# Nanobody mutations against a Terrabacter HPt domain

A glutamate on a short loop stands out in the otherwise helical site that this nanobody faces. The target is an HPt domain-containing protein from Terrabacter, possibly just one domain of it, and the binder is a 118-residue VHH.

Target sequence: MASDGVVGPVCPGLTVDELDPSALTRLASELESDDLARSIAQTYLRMLDTRLTRAASALERRDEVDAMDVLLSLRVSSATVGLVRLESAVLCVIDAVRRGEPDLARERGDSMLGLAPAARHALRSQLERAAPAAFA

Starting design: QVQLQESGGGLVQAGGSLRLSCAASAAGLIIKFMGWYRQAPGKERAAAAAALQGIGAFAADSVKGRFTISRDNAKNTVYLQMNSLKPEDTAVYYCAALVLGSSGKRYWGQGTQVTVSS

Predicted complex (target, then binder):
Amino acid sequence: MASDGVVGPVCPGLTVDELDPSALTRLASELESDDLARSIAQTYLRMLDTRLTRAASALERRDEVDAMDVLLSLRVSSATVGLVRLESAVLCVIDAVRRGEPDLARERGDSMLGLAPAARHALRSQLERAAPAAFA
Amino acid sequence: QVQLQESGGGLVQAGGSLRLSCAASAAGLIIKFMGWYRQAPGKERAAAAAALQGIGAFAADSVKGRFTISRDNAKNTVYLQMNSLKPEDTAVYYCAALVLGSSGKRYWGQGTQVTVSS
């Protein structure tokens, strides 16, 4: 059971920009393809709400296996597209699950869901500002 | 670090199928991407298909509908199912992986030859 202390180092709890603007350019360079990087980011956006809802549902049901599966997937995919604030929130949920604190995990999951509109807006706005060649 | 082992290449007649496998050993690392690149004689290497952790599978336009990439996360293994093969698909196929946080370093397999005869 957590004490009245500060959240541990694994859960950053910091003010973080919504988006790392270099992340998609870096991905395009790594894949040697601007088109693939754009497609990946667009696919992430289409799936985000469903993935967040699945995570919250699993936490509500205390299904730790399903929750960790989708949370680890969200952590990696969010980092890949540069949604650094959402990634941090996902890490905080993972921390609570790993500590065996299901009420805290559910509460952090709800906070994570609340970040979705700003995350979508930031990533969509970056995709709209950039032409495919600008990712090279 | 990360080691990749490809298998499944060989000689096949046009219209045939092959399945490539690539197993990764990456203890303690998160592989965000596994995929296949190919290099035909006299051409530059090009991405053929990619599987990104938590996002999905993607194929280049030249092979879309014929090649399907899939990933078994428990085994850190990616598969490339190649159907309706054409002589133009003749190439060395390389497995590649990217690790989360690696500053863009790609890890490469040794490659496997695919030869499609008419």
């Amino acid at each position: 059971m957590a004490s009245d202390g500060v959240v541990g180092p694994v859960c950053p709890g910091l003010t973080v920009d919504e988006l790392d603007p270099s992340a998609l350019t870096r991905l395009a360079s790594e894949l040697e393809s601007d088109d693939l990087a754009r497609s990946i980011a667009q696919t992430y956006l289409r799936m985000l709400d469903t993935r967040l809802t699945r995570a919250a549902s699993a936490l509500e049901r205390r299904d730790e296996v399903d929750a960790m599966d989708v949370l680890l997937s969200l952590r990696v995919s969010s980092a890949t597209v540069g949604l650094v604030r959402l990634e941090s929130a996902v890490l905080c949920v993972i921390d609570a699950v790993r500590r065996g604190e299901p009420d805290l995990a559910r509460e952090r999951g709800d906070s994570m869901l609340g970040l979705a509109p700003a995350a979508r807006h930031a990533l969509r706005s970056q995709l709209e500002r950039a032409a495919p060649a600008a990712f090279a | 670090q990360v080691q990749l082992q490809e298998s499944g290449g060989g000689l096949v007649q046009a219209g045939g199928s092959l399945r490539l496998s690539c197993a990764a050993s990456a203890a303690g690392l998160i592989i965000k991407f596994m995929g296949w690149y190919r290099q035909a004689p006299g051409k530059e290497r090009a991405a053929a298909a990619a599987a990104l952790q938590g996002i999905g599978a993607f194929a280049a336009d030249s092979v879309k509908g014929r090649f399907t990439i899939s990933r078994d996360n428990a085994k850190n293994t990616v598969y490339l199912q190649m159907n309706s093969l054409k002589p133009e698909d003749t190439a060395v196929y390389y497995c590649a992986a990217l690790v989360l946080g690696s500053s863009g370093k790609r890890y490469w397999g040794q490659g496997t030859q695919v030869t499609v005869s008419s």

That glutamate is the target's E32. Numbering runs sequentially along each chain and follows no antibody scheme. All structures here are predictions, and every statement about binding is computed from their interfaces, with nothing measured. Each design makes one mutation in the binder and is compared with the best design so far.

## G54L

In CDR2, the backbone of G54 hydrogen-bonds to the target's R51. With leucine here, predicted binding is much weaker. L54 only grazes target S77, the hydrogen bond is gone, and the binder shifts, drawing its F58 off target I40 and T43. There is probably too little room for the side chain.

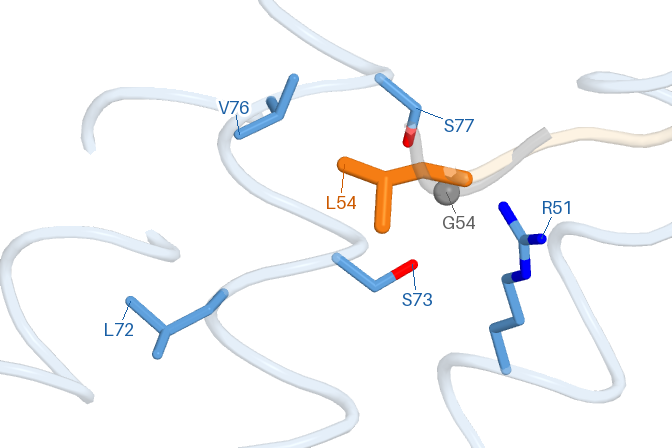
G54L near target R51, S73, V76 and S77, with the old side chain gray, the new one orange and target residues blue. Throughout, dashed lines are the polar contacts of just the one model drawn; the description keeps to bonds found in a majority of the models.

## S103G

S103 in CDR3 has no lasting contact with the target. Changing it to glycine leaves predicted binding about the same. G103 also stays clear, so the serine side chain seems to add little. The starting design remains the reference.

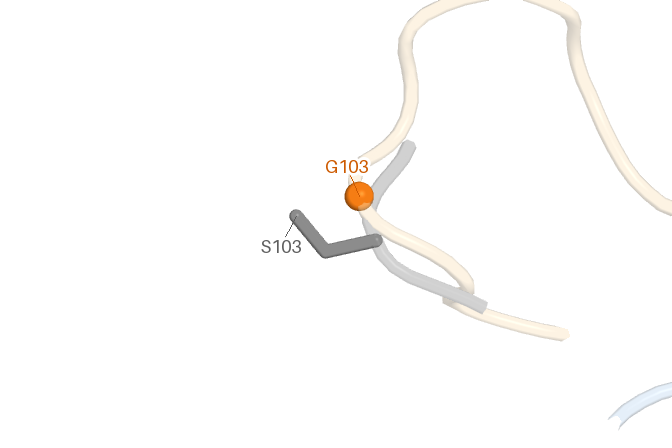
S103G, with no target residue close enough to be drawn.

## L98W

L98, also in CDR3, rests against the target's E30. Tryptophan in its place is disfavored by the calculation. W98 lies against the same glutamate and finds no new partner. Its bulk may be awkward here, though the contacts do not reveal the cause.

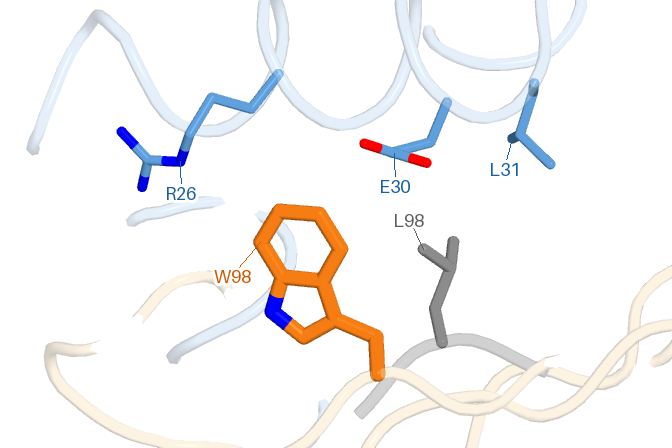
L98W beside target R26, E30 and L31.

## F58H

The ring of F58 in CDR2 covers S39, I40 and T43 on one target helix. Predicted binding is weaker with histidine. H58 still touches I40 and T43 and hydrogen-bonds to S39, while the binder's K32 reaches target T80. The new bond apparently does not make up for a smaller, more polar ring over the isoleucine.

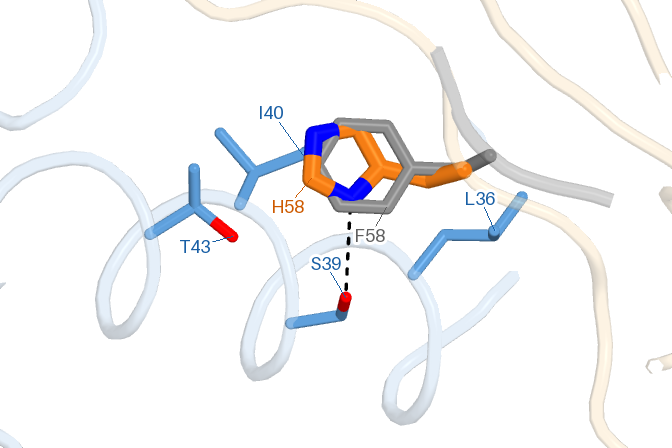
F58H against target L36, S39, I40 and T43.

## Q53N

Q53 in CDR2 lies against the target's V76. Shortening it to asparagine makes predicted binding stronger, and this becomes the best design so far. N53 keeps the V76 contact, while in CDR1, K32 gains target T80 and F33 gains target E30. The shorter amide may let the neighboring loop settle closer.

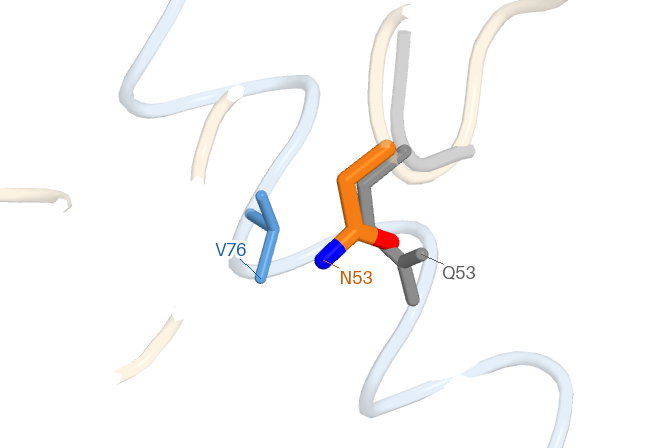
Q53N beside target V76.

## G54Q

With N53 in place, glutamine replaces G54, whose backbone bonds to target R51. The calculation strongly disfavors the mutation. Q54 keeps that bond and touches target S73 and V76, and the binder's I55 reaches target Y44. However, binder F33, Y37 and L52 lose target E30, E32 and I40, respectively. A side chain here seems to unseat other parts of the interface.

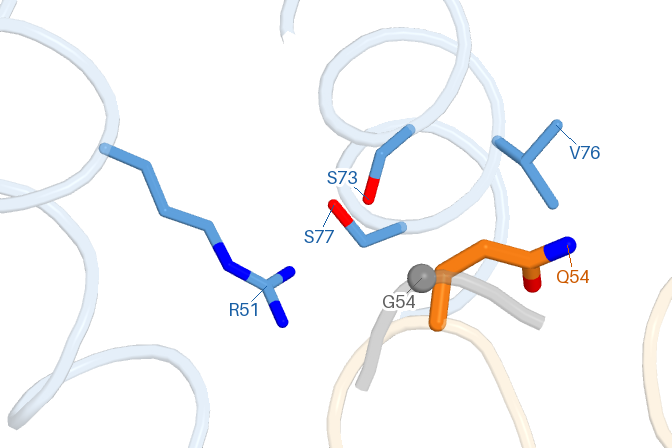
Q54 of the G54Q design among target R51, S73, V76 and S77.

## R106K

R106 in CDR3 lies against the target's E32, forms a salt bridge with it, and hydrogen-bonds to the backbone of target E30. Lysine is favored by the calculation and joins N53 in the best design so far.

K106 keeps both polar interactions, though not the packing. The binder's Y37 moves its hydrogen bond from the backbone of target E30 to that of L31, F33 gains target L27, and K32 comes near the like-charged target R26. A slimmer cation may allow a small resettling around the target's loop.

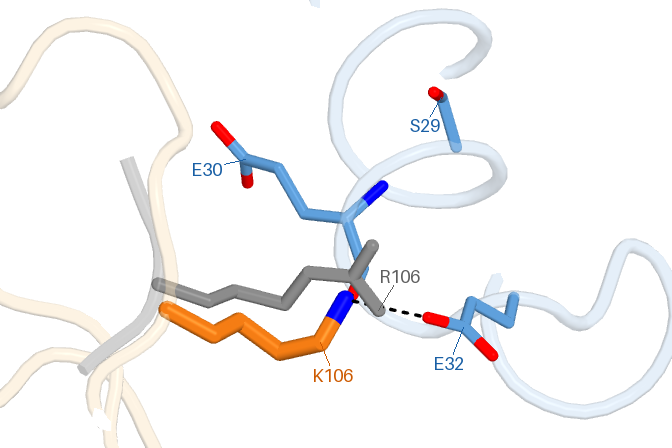
R106K beside target S29, E30 and E32.

## F33L

F33 in CDR1 now spans the target's L27, E30 and L31. Swapping it for leucine weakens predicted binding. L33 reaches only L31, the binder's K32 leaves target T80, and Y37 returns to the E30 backbone. Leucine is hydrophobic too, but probably lacks the breadth to cover this patch.

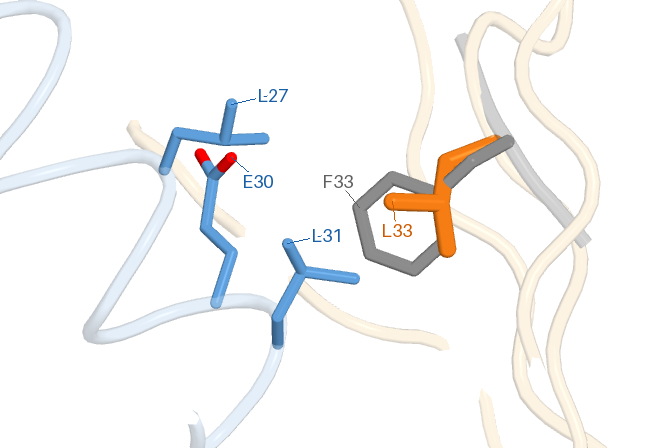
F33L facing target L27, E30 and L31.

## G104L

G104 in CDR3 just brushes the target's E30. The leucine version is disfavored by the calculation. L104 makes no lasting target contact, and the binder's F33 loses target L27. An unpartnered hydrophobic group next to an acidic residue likely offers nothing and may disturb the loop.

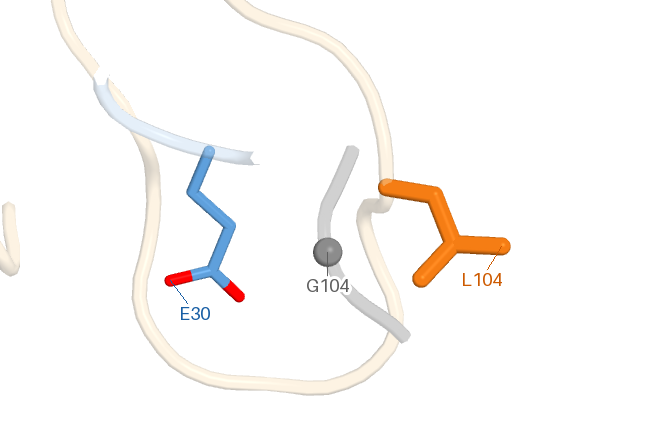
G104L near target E30.

## K32H

The binder's K32 in CDR1 forms a salt bridge with target E30, touches T80 and sits near R26. With histidine, predicted binding is far weaker. H32 only skims target V76 and T80. The binder's F33 also loses target L27 and E30, and N53 loses V76. Shorter and mostly uncharged, histidine cannot supply the salt bridge, which appears to hold these nearby contacts in place.

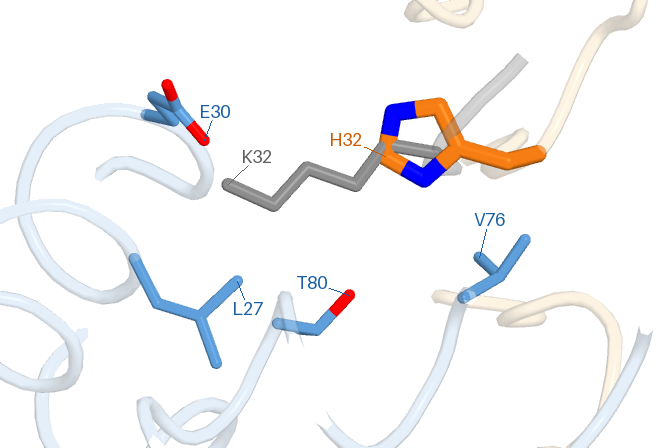
K32H among target L27, E30, V76 and T80.

## F58Y

Tyrosine adds a hydroxyl to F58, the ring over target S39, I40 and T43. This mutation is heavily disfavored by the calculation. Y58 touches target L36, S39 and I40 and hydrogen-bonds to T43, while the binder's F33 loses target L27. As with histidine, a new hydrogen bond accompanies a poorer result, suggesting that this spot suits a purely nonpolar ring.

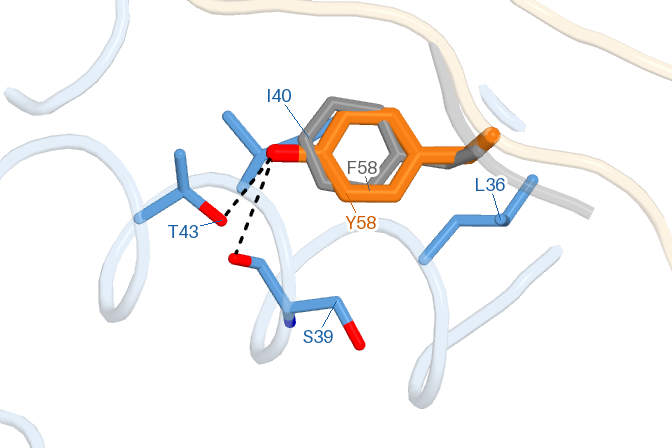
F58Y against target L36, S39, I40 and T43.

## L52N

L52 in CDR2 makes a hydrophobic contact with the target's I40. Predicted binding becomes much weaker when it is asparagine. N52 leaves I40 and scarcely reaches target V76. The binder's F33 trades target E30 for I40 and T80, and N53 loses V76. A polar amide probably fits badly among these nonpolar groups, and its neighbors rearrange.

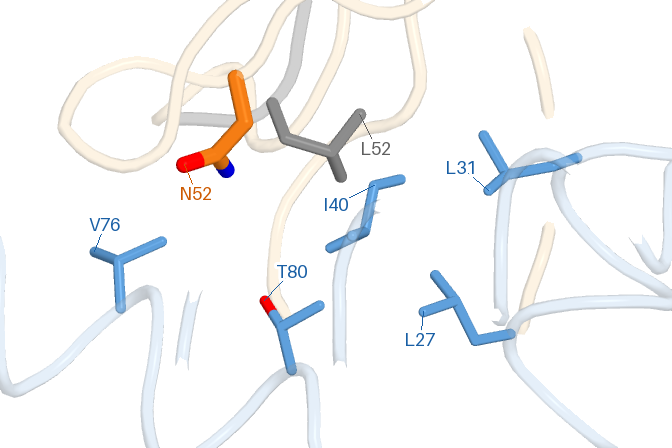
L52N among target L27, L31, I40, V76 and T80.

## G104S

Serine replaces G104, which sits at the fringe of target E30. The calculation shows no clear preference, so glycine stays. S104 touches E30 and hydrogen-bonds to it, but such a bond may merely replace one to water. A small polar residue appears tolerable where leucine is not.

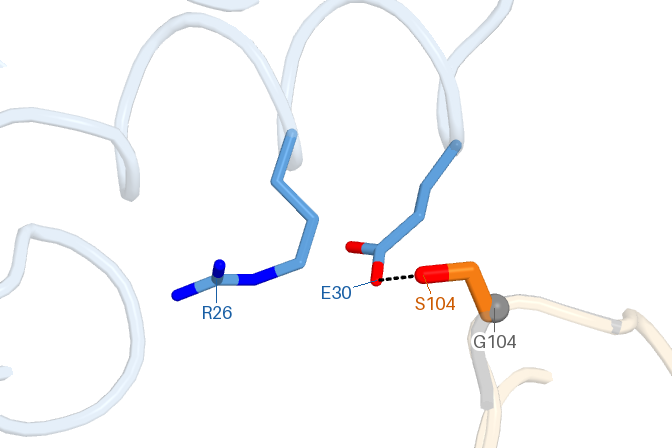
G104S beside target R26 and E30.

## I55P

I55 in CDR2 bridges target helices by touching I40, T43 and S77. Proline gives far weaker predicted binding. P55 contacts target M47 and R51 instead, and the binder's F33 loses target L27. Proline lacks isoleucine's reach and constrains the backbone, and either could explain the loss.

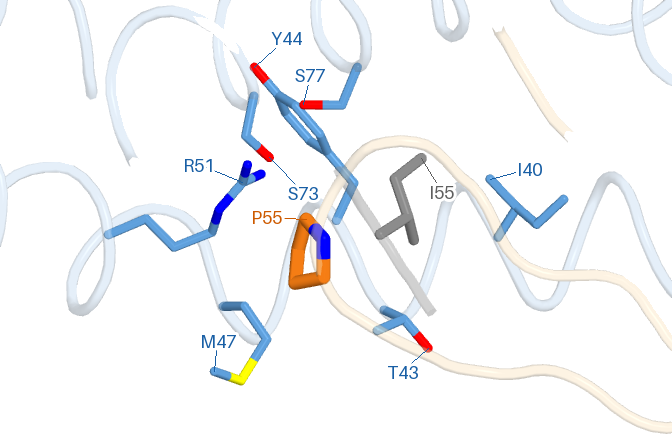
I55P among target I40, T43, Y44, M47, R51 and S77.

## G54F

Phenylalanine replaces G54, the backbone partner of target R51. The mutation is strongly disfavored by the calculation. F54 touches target S73 and V76 and makes backbone hydrogen bonds with R51 and S73, and the binder's I55 also bonds to R51. Yet binder K32 loses target T80, and F33 loses E30.

Aliphatic, polar and aromatic residues all fare badly here, even when the R51 bond survives. The position likely needs glycine's small size or its backbone freedom.

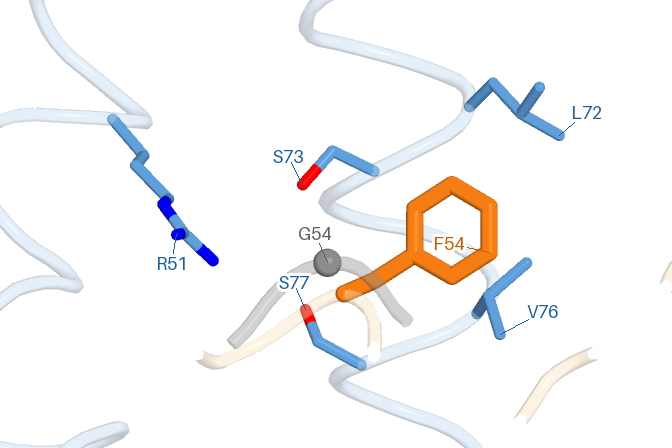
G54F among target R51, L72, S73, V76 and S77.

## L52V

Valine replaces L52, which leans on target I40. Predicted binding is stronger, and the best design so far now carries V52 with N53 and K106. V52 keeps the I40 contact and nothing else visibly changes, so the contacts do not explain the gain. Unlike asparagine, valine keeps the position hydrophobic, and its compact shape may fit more easily than leucine's.

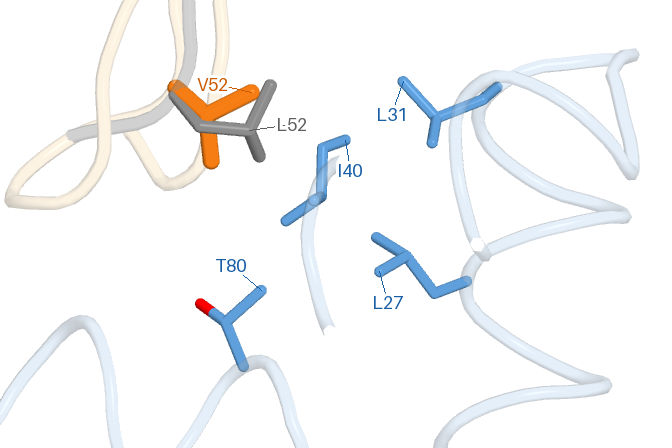
L52V among target L27, L31, I40 and T80.

## L98Q

L98, which rests on target E30, becomes glutamine. Predicted binding is essentially unchanged, and leucine is kept. Q98 also rests on E30, and the binder's Y37 gains a hydrogen bond to that glutamate's backbone. Given the tryptophan result, size seems to matter more here than polarity.

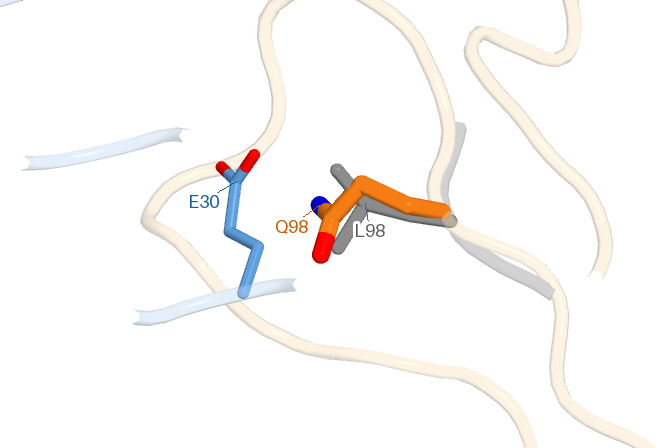
L98Q beside target E30.

## K106R

K106 bonds to the backbone of target E30 and forms a salt bridge with E32. Restoring arginine, now with V52 present, leaves predicted binding about level, and lysine stays. R106 keeps both interactions and lies against both glutamates. The binder's Y37 shifts from the backbone of target L31 to that of E30, and L100 touches target R75. Lysine's earlier advantage may therefore depend on the surrounding sequence, since either cation serves here.

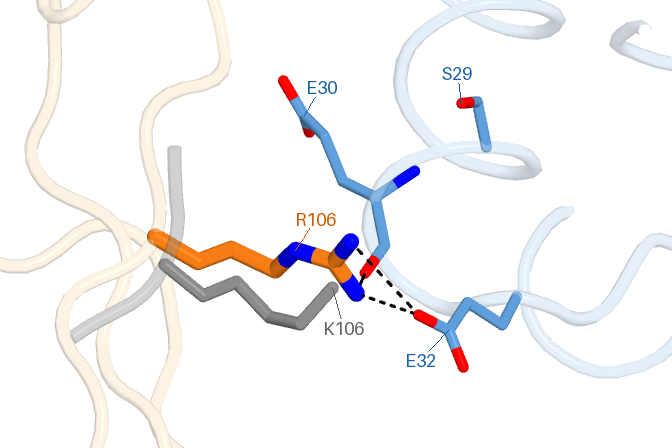
K106R beside target S29, E30 and E32.

## The final design

The best design overall carries L52V, Q53N and R106K, all conservative mutations. Its predicted binding is much stronger than that of the starting design, and its interface is modelled with confidence.

Final sequence: QVQLQESGGGLVQAGGSLRLSCAASAAGLIIKFMGWYRQAPGKERAAAAAAVNGIGAFAADSVKGRFTISRDNAKNTVYLQMNSLKPEDTAVYYCAALVLGSSGKKYWGQGTQVTVSS

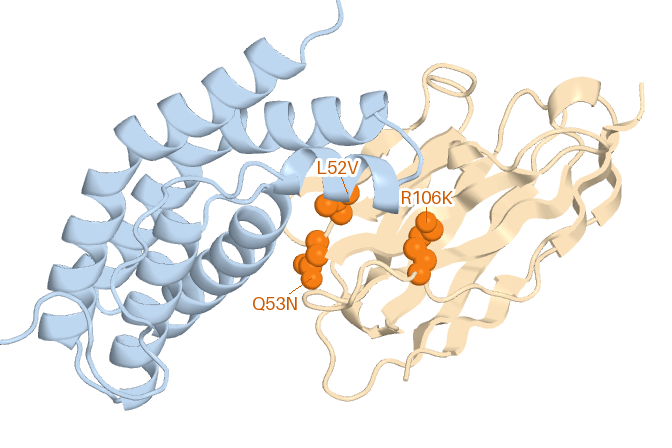
The final complex, with the target pale blue, the binder pale orange and the side chains that differ from the start as orange spheres.

## What this target wants

At the target's E30 and E32, the predictions favor long, positively charged side chains: lysine at binder position 32, and lysine or arginine at 106. The binder's framework adds a salt bridge from R45 to E32 and a hydrogen bond from Y37 to the L31 backbone, though neither position is mutated here.

On the helices, the calculation favors well-fitted nonpolar groups. In the binder these are phenylalanine at 33 over target L27 and L31, valine at 52 against I40, isoleucine at 55 between I40, T43, Y44 and S77, and phenylalanine at 58 over S39, I40 and T43. It also prefers asparagine to glutamine at 53, beside target V76, and glycine at 54, beside R51.

Binder positions 98, 103 and 104 accept modest changes with no predicted gain. The predictions argue against bulk at 54, 98 or 104, smaller replacements for F33 or K32, polar groups at 52 or 58, and proline at 55. None of the added hydrogen bonds at 54, 58 or 104 strengthens predicted binding, so the calculation favors preserving the existing fit and charge pairs over adding polar contacts.